# Designing a minibinder for an archaeal glycosyl transferase domain protein

The target is an archaeal glycosyl transferase family 28 C-terminal domain-containing protein.

Target sequence: MKIFATLGTHPQPMDRLLEKLDELAGKGRLGKESDLFAQTGSCTHHPINFESKALLEARELEQRIKWADLVISHGGAGSIIHALRLKKKLIVVPRLERFGEHTDSHQVELAKAMERENKAIVVYGMDRLEQAIKDAAKFKPNLDSTRKDLVKAVKACLGPKGLGYGLGCGLG

Starting binder: GIVRFRFEVIVEDEDGEVHQVVFTVDVDADLLGDPDFDDDVERDIDRALARALRAAGIPLPSDEAVRNIPVFLISHEAVPNN

Predicted starting complex, target first:
């Protein structure tokens, strides 16, 4: 399985994802015949079990997404829209303030929306990453852009008996 | 009461630039049981999206293209009535 991972270009590093991928690759836990390439951005970890480059030009980024069977993204808009447009399986690992990786919760809110709409698998903790990669093999993303699912999400937020839920519109 | 929903879209313009645009729609929760509710909310979302994209200067080819742009529900809050 060809995996493209991107940590983006944000000045605050996201080493927790890169280190976990390197650990899993080194233990042979990414699946048989997996090939991983990573854009590392500002990360300080230098992976030893797969190829990487700190920065990719826009064309290189698109070429890596096209090459991939699975995209693992930090939650940046560019990698998300290209993965969705190219109909790729997508794992989103949103940057989190508690790790010093980002300064707002906007990416978390977007990731929750994508998970709710079955457009991506979302991983918050690195202990769940290996299972998410295994689940991605059979993940079928919802590429439908119709408003029906969106209206259902709105209605779920309005219903206090709220079977919509996951118990509401993702606020829980 | 009125609930304000915040939405986000991610669009790539014809020059290849990626834009994140946030917009809101106010929904009257008391109308939830109305037979036209779903269609009215859908229309309000699509109109608000079109206005937000125009305000951001993002050219779109048609109203049909707007209806096919994926829209993400980000958050909601009650709107005080004063």
């Amino acid at each position: 399985m060809k995996i493209f991972a991107t940590l983006g270009t944000h000045p605050q590093p996201m080493d927790r994802l890169l280190e976990k991928l390197d650990e899993l690759a080194g233990k042979g836990r990414l699946g048989k015949e997996s090939d991983l390439f990573a854009q590392t951005g500002s990360c300080t970890h230098h992976p030893i079990n797969f190829e990487s480059k700190a920065l990719l030009e826009a064309r290189e980024l698109e070429q890596r997404i096209k090459w991939a069977d699975l995209v693992i993204s930090h939650g940046g808009a560019g990698s998300i829209i290209h993965a969705l447009r190219l109909k790729k399986k997508l794992i989103v690992v949103p940057r989190l303030e508690r790790f010093g990786e980002h300064t707002d919760s906007h990416q978390v809110e977007l990731a929750k929306a994508m998970e709710r709409e079955n457009k991506a698998i979302v991983v918050y903790g690195m202990d769940r990453l290996e299972q998410a990669i295994k689940d991605a093999a059979k993940f079928k993303p919802n590429l439908d852009s119709t408003r029906k699912d969106l209206v259902k999400a709105v209605k779920a937020c309005l219903g206090p008996k709220g079977l919509g839920y996951g118990l509401g519109c993702g606020l829980g | 009461g009125i609930v304000r929903f915040r939405f986000e879209v991610i669009v790539e313009d014809e020059d290849g630039e990626v834009h994140q645009v946030v917009f809101t729609v106010d929904v009257d929760a008391d109308l939830l049981g109305d037979p036209d509710f779903d269609d009215d909310v859908e229309r309000d979302i699509d109109r608000a999206l079109a206005r937000a994209l125009r305000a951001a200067g993002i050219p779109l080819p048609s109203d049909e293209a707007v209806r096919n742009i994926p829209v993400f529900l980000i958050s909601h809050e009650a709107v005080p009535n004063n």

Nothing here is measured: every structure and outcome is a computed prediction.

## Round 1: F to Y at position 5

The binder's F5, on its first strand, rests against the target's V154, C157 and L158. What does tyrosine here do to binding? Essentially nothing, by prediction, so the starting design remains the current lead.

Y5 loses the target's L158 but hydrogen-bonds to the backbone of its V154, perhaps an even trade.

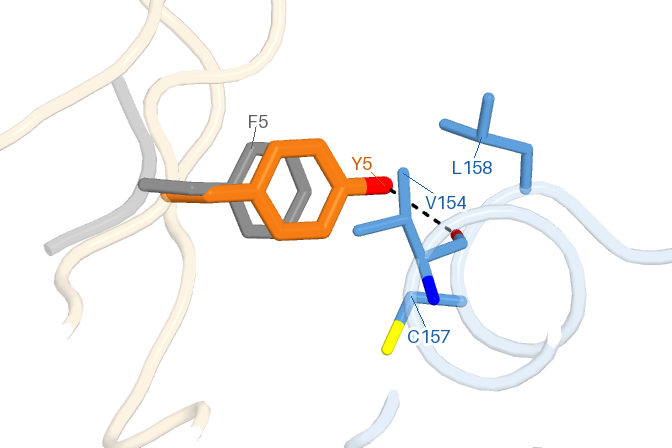
F to Y at position 5, with the old side chain gray, the new one orange, and target V154, C157 and L158 blue. These views use one predicted model apiece and draw its polar contacts as dashes; the text follows the consensus of the predictions, so the two can differ.

## Round 2: S to N at position 75, A to G at 78

Neither the binder's S75, on the third strand, nor its loop residue A78 holds a steady contact. Is this variant worth synthesizing for tighter binding? Likely so: it is predicted to bind better and becomes the current lead.

N75 only grazes target E109 and L171, and G78 stays unengaged, while binder V41 picks up target V151. These contacts do little to explain the gain.

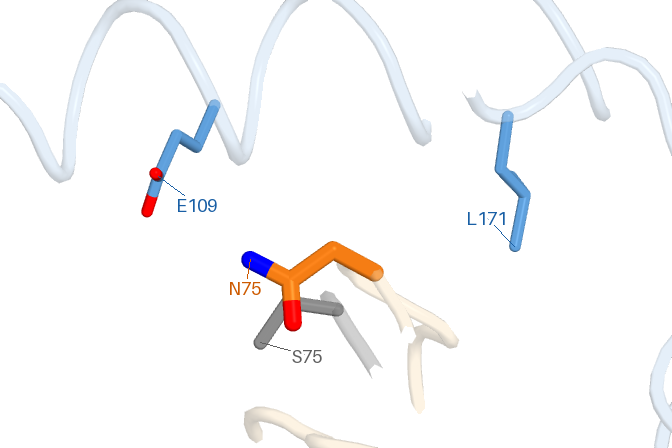
S to N at position 75, with target E109 and L171.

## Round 3: L to R at position 49, L to I at 73, I to F at 74

The binder's L49, in the first helix, brushes target R147. On the third strand, L73 meets target A153, V154 and L171, I74 meets target E109 and L110, and both make backbone hydrogen bonds to target R116. Would this variant outcompete the current lead? No, it is expected to lose badly.

No reliable binding pose emerges. Reshaping adjacent strand residues may spoil the fit, but no single change can be blamed.

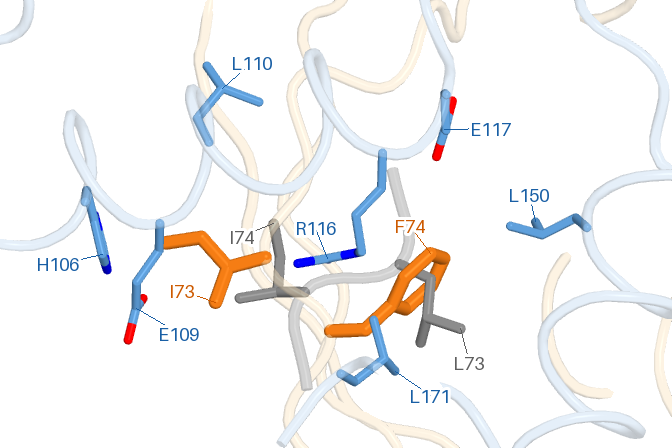
L to I at position 73 and I to F at 74, laid onto the earlier pose, with target E109, L110, R116 and L171.

## Round 4: A to P at position 29, L to P at 73, I to V at 74

The binder's loop residue A29 skims target L158 and L163, while L73 and I74 hold the contacts just described. Better binder, worse, or equivalent? Far worse, the prediction says.

P29 reaches target L158, P73 meets target L150 and V74 keeps target E109, but both bonds to target R116 disappear. Proline lacks a backbone NH and suits strands poorly, which may contribute.

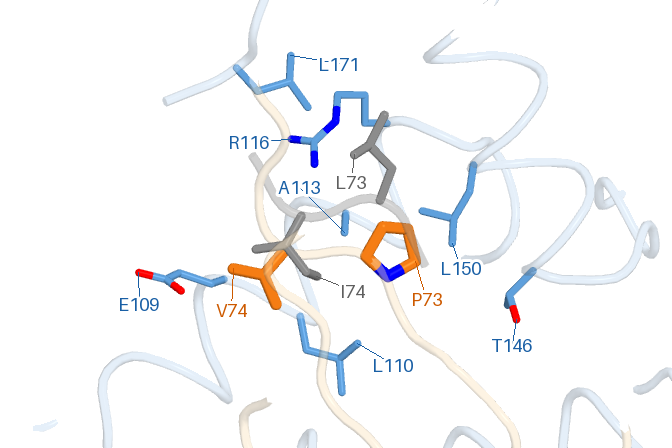
L to P at position 73 and I to V at 74, with target E109, R116 and L150.

## Round 5: F to V at position 5, I to L at 10, V to Q at 71

Besides F5, this alters its strand mate I10, lying against target A77 and I81, and the binder's loop residue V71, against target L150. What happens to binding? It is predicted to suffer greatly.

The binder shifts. V5 loses target L158, L10 moves to target H106, and Q71 exchanges target L150 for T146 and a hydrogen bond to R147. Poorer hydrophobic coverage is a plausible cause.

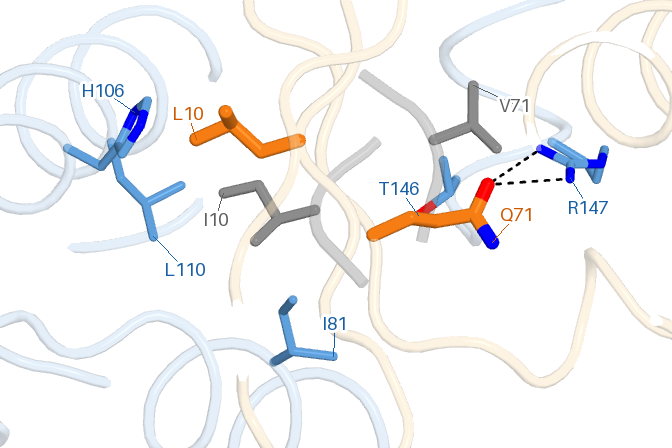
V to Q at position 71 and I to L at 10, the old binder laid onto the new pose, with target I81, H106, T146 and R147.

## Round 6: F to E at position 5, V to A at 22, R to K at 67

The binder's F5 covers its hydrophobic patch, V22 on the second strand grazes target H106, and R67 in the second helix makes a backbone hydrogen bond to target R147. Is this one worth making? No, its modelled binding is much weaker.

In an altered pose, E5 retains only target C157, A22 has no stable partner, and K67 just brushes target R147. A carboxylate probably suits that greasy patch poorly, though it is not tested alone.

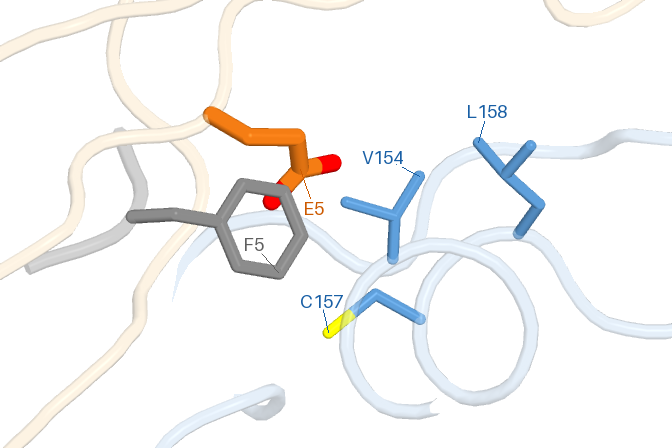
F to E at position 5, with target V154, C157 and L158.

## Round 7: F to I at position 7, I to T at 74

On the binder's first strand, F7 leans on target L150 and V154, while I74 sits against target E109 and L110. Could the variant beat the current lead? No, it is predicted to fall far behind.

The pose moves, leaving I7 in faint contact with target L150, and T74 with target L110 and R116. The smaller side chains may leave both sites underfilled.

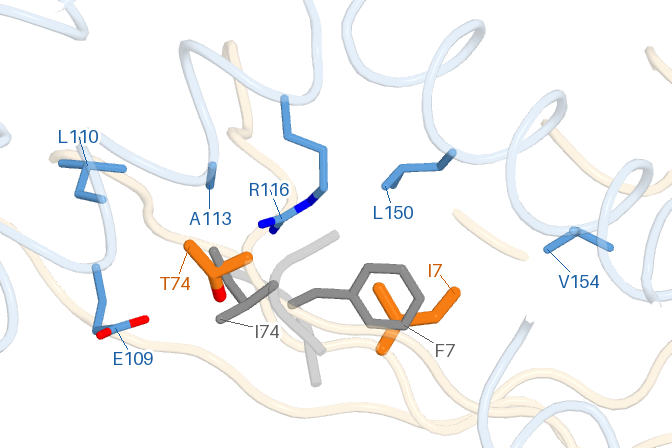
I to T at position 74 and F to I at 7, with target E109, L110, L150 and V154.

## Round 8: H to I at position 76

The binder's H76, on the third strand, touches target C157 and L171. Is isoleucine better, worse or equivalent? Worse, as computed.

I76 keeps target C157 but loses L171, which may account for the decline.

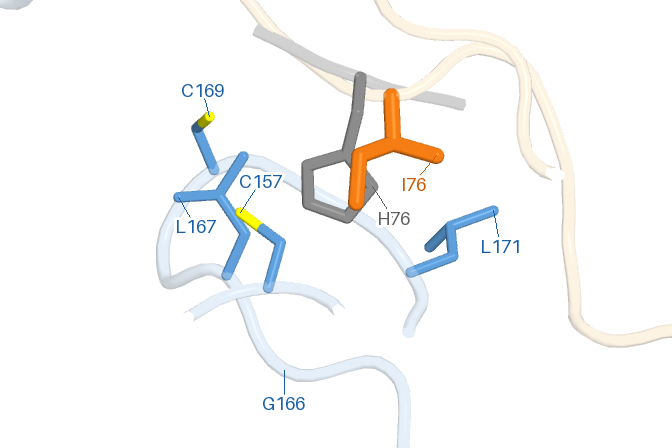
H to I at position 76, with target C157, L167 and L171.

## Round 9: E to I at position 8, V to T at 9, H to I at 76

The same change at H76 now joins two on the binder's first strand, where E8 skims target H106 and L110 and V9 has no steady partner. The effect on binding? A predicted improvement, and all three carry forward.

I8 settles against target H106, T9 stays free, and I76 touches both target C157 and L171. Binder R6 gains a salt bridge with target E109. Since I76 alone hurts, the benefit presumably depends on position 8 or 9, perhaps on removing a charge beside a partly nonpolar surface.

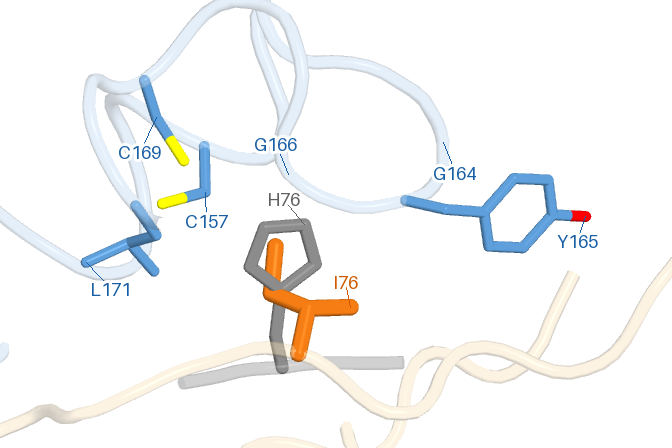
H to I at position 76, with target C157, C169 and L171.

## Round 10: F to Y at position 72

The binder's F72, on the third strand, nestles against target L110, M114 and K119. Is the added hydroxyl worth a synthesis? Likely yes: predicted binding improves, and this becomes the current lead.

The binder repositions, with Y72 against target I81, L84, M114 and K119. Binder I8 moves from target H106 to I81, while binder T9 and the backbone of I10 hydrogen-bond to target R85. These gains apparently outweigh losing the salt bridge from binder R6. The hydroxyl has no evident hydrogen-bond partner on the target.

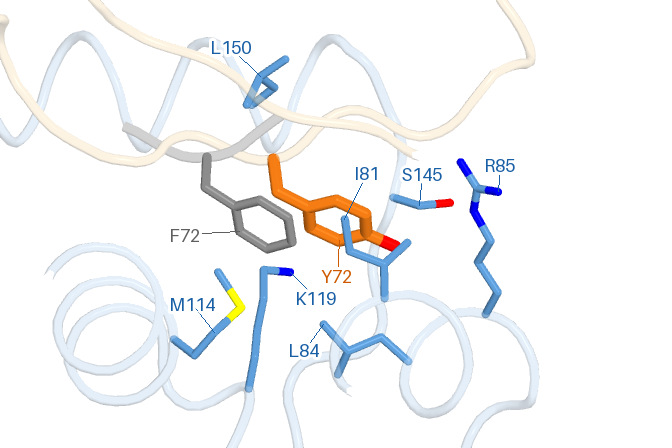
F to Y at position 72, with target I81, L84, M114 and K119.

## Round 11: I to T at position 45, D to W at 46

In the binder's first helix, I45 contacts target R147 and L150, and D46 forms a salt bridge with that arginine. Would the variant win a contest with the current lead? No, a heavy loss is expected.

The pose slips. T45 keeps only target L150, W46 hardly reaches target R147, and binder T9 releases target R85. Giving up both packing and charge pairing at R147 is probably costly.

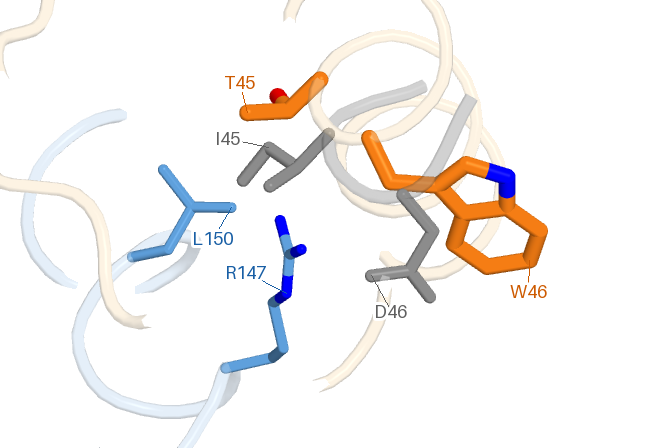
I to T at position 45 and D to W at 46, with target R147 and L150.

## Round 12: D to K at position 30, E to D at 42, N to S at 75

The binder's loop residue D30 grazes target C169, E42 in the first helix lies against target R147 and V151, and N75 brushes target E109. Stronger, weaker or the same? Much weaker, by prediction.

K30 has no lasting contact, S75 skims target L171, and D42 gains a salt bridge with target R147 but loses V151. The binder also shifts, breaking the bonds from its T9 and I10 to target R85, which may outweigh the new bridge.

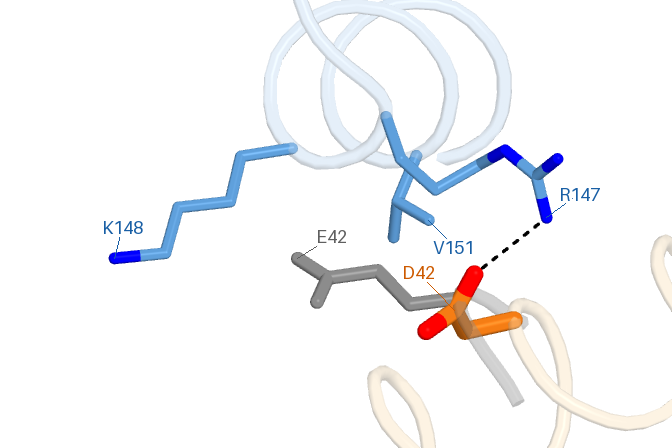
E to D at position 42, with target R147, K148 and V151.

## Round 13: A to Y at position 29, V to E at 66

The binder's A29 now rests on target L158, and V66 in the second helix makes a backbone hydrogen bond to target R147. How does binding respond? In the prediction, it drops sharply.

Both new residues keep those contacts, although binder I45 and R67 stop leaning on target R147. The contacts do not clearly explain so large a fall.

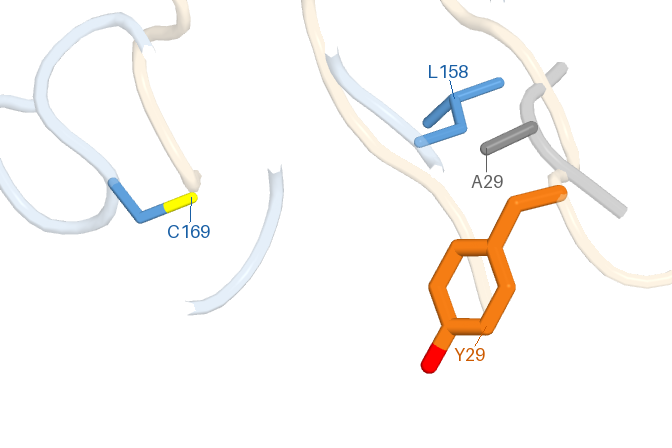
A to Y at position 29, with target L158 and C169.

## Round 14: E to Y at position 42, I to K at 74, I to Y at 76

The binder's E42 meets target R147 and V151, I74 meets target H106, E109 and L110, and I76 now meets target L163. Should we make this variant? No, it is expected to bind far worse.

Y42 keeps target R147, K74 forms a salt bridge with target E109, and Y76 hydrogen-bonds to the backbone of target C169. Yet the pose shifts, and binder T9 and I10 again let go of target R85. The new polar contacts seem unable to repay the lost bonds and packing.

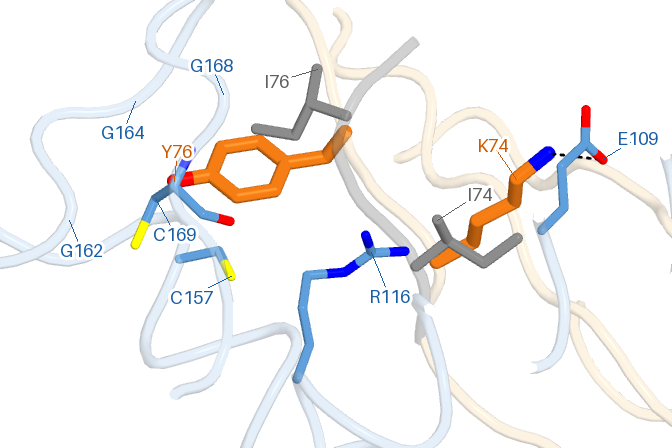
I to Y at position 76 and I to K at 74, the old binder laid onto the new pose, with target E109, C157 and C169.

## Round 15: I to D at position 8

The binder's I8 lies against target I81 and L110. Would the aspartate variant outcompete the current lead? No, it loses by a wide predicted margin.

D8 finds no steady contact, the binder moves, and its T9 loses target R85. A charge probably cannot replace a hydrocarbon on this surface, consistent with the gain when glutamate leaves in round 9.

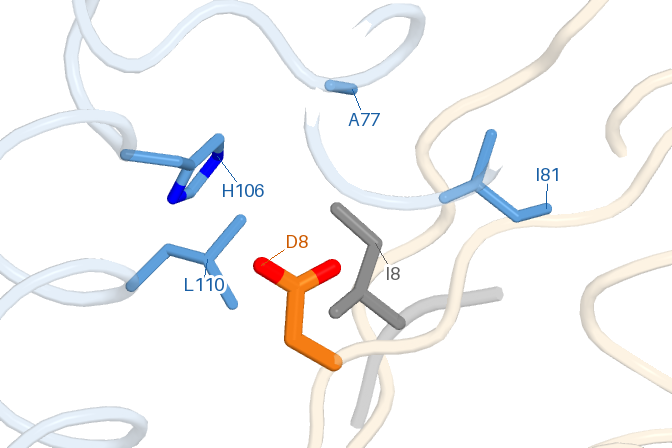
I to D at position 8, with target I81, H106 and L110.

## Round 16: I to Y at position 45

The binder's I45 sits against target R147 and L150. Does tyrosine give a better, worse or equivalent binder? A far worse one, as modelled.

Y45 touches the same partners, but the binder is displaced: its F7 loses target V154, I8 loses target I81, and T9 loses target R85. The ring may be too bulky for the current lead's pose.

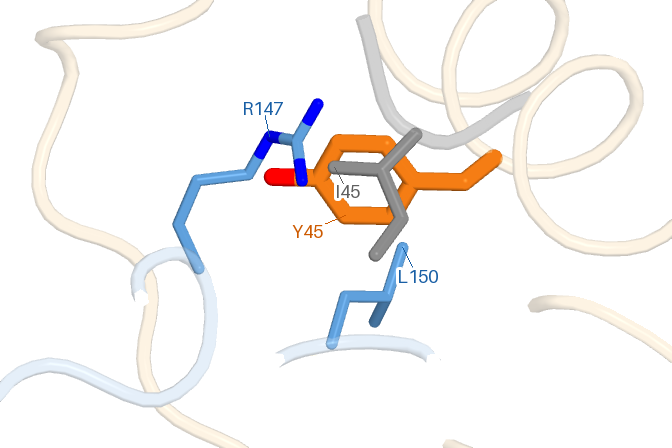
I to Y at position 45, with target R147 and L150.

## What this target wants

The best design comes from round 10 and is predicted to bind far better than the start. It carries E to I at position 8, V to T at 9, F to Y at 72, S to N at 75, H to I at 76 and A to G at 78.

Final binder: GIVRFRFITIVEDEDGEVHQVVFTVDVDADLLGDPDFDDDVERDIDRALARALRAAGIPLPSDEAVRNIPVYLINIEGVPNN

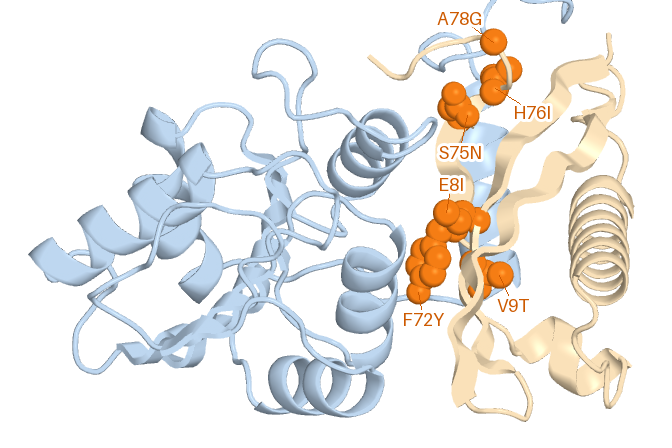
The final complex, target pale blue and binder pale orange, with side chains that differ from the start as orange spheres.

The predictions favor hydrophobic cover on two target surfaces. Along the target helix bearing L150, V154 and L158, they favor a binder with phenylalanine or tyrosine at 5, phenylalanine at 7 and isoleucine at 45. Around the target's I81, L110 and M114, they favor isoleucine at binder positions 8 and 74 and tyrosine at 72. Polar contacts accompany this packing: binder T9 and the I10 backbone hold target R85, and the acidic binder D46 pairs with target R147. Evidence for positions 7, 9, 46 and 74 comes only from combined changes, so it is less certain.

The predictions disfavor an acid at binder position 8 and a bulky ring at 45, along with combinations that shrink the aromatic residues at 5 or 7 or reshape the strand at 73 and 74. They also caution against buying a new salt bridge at the cost of established packing.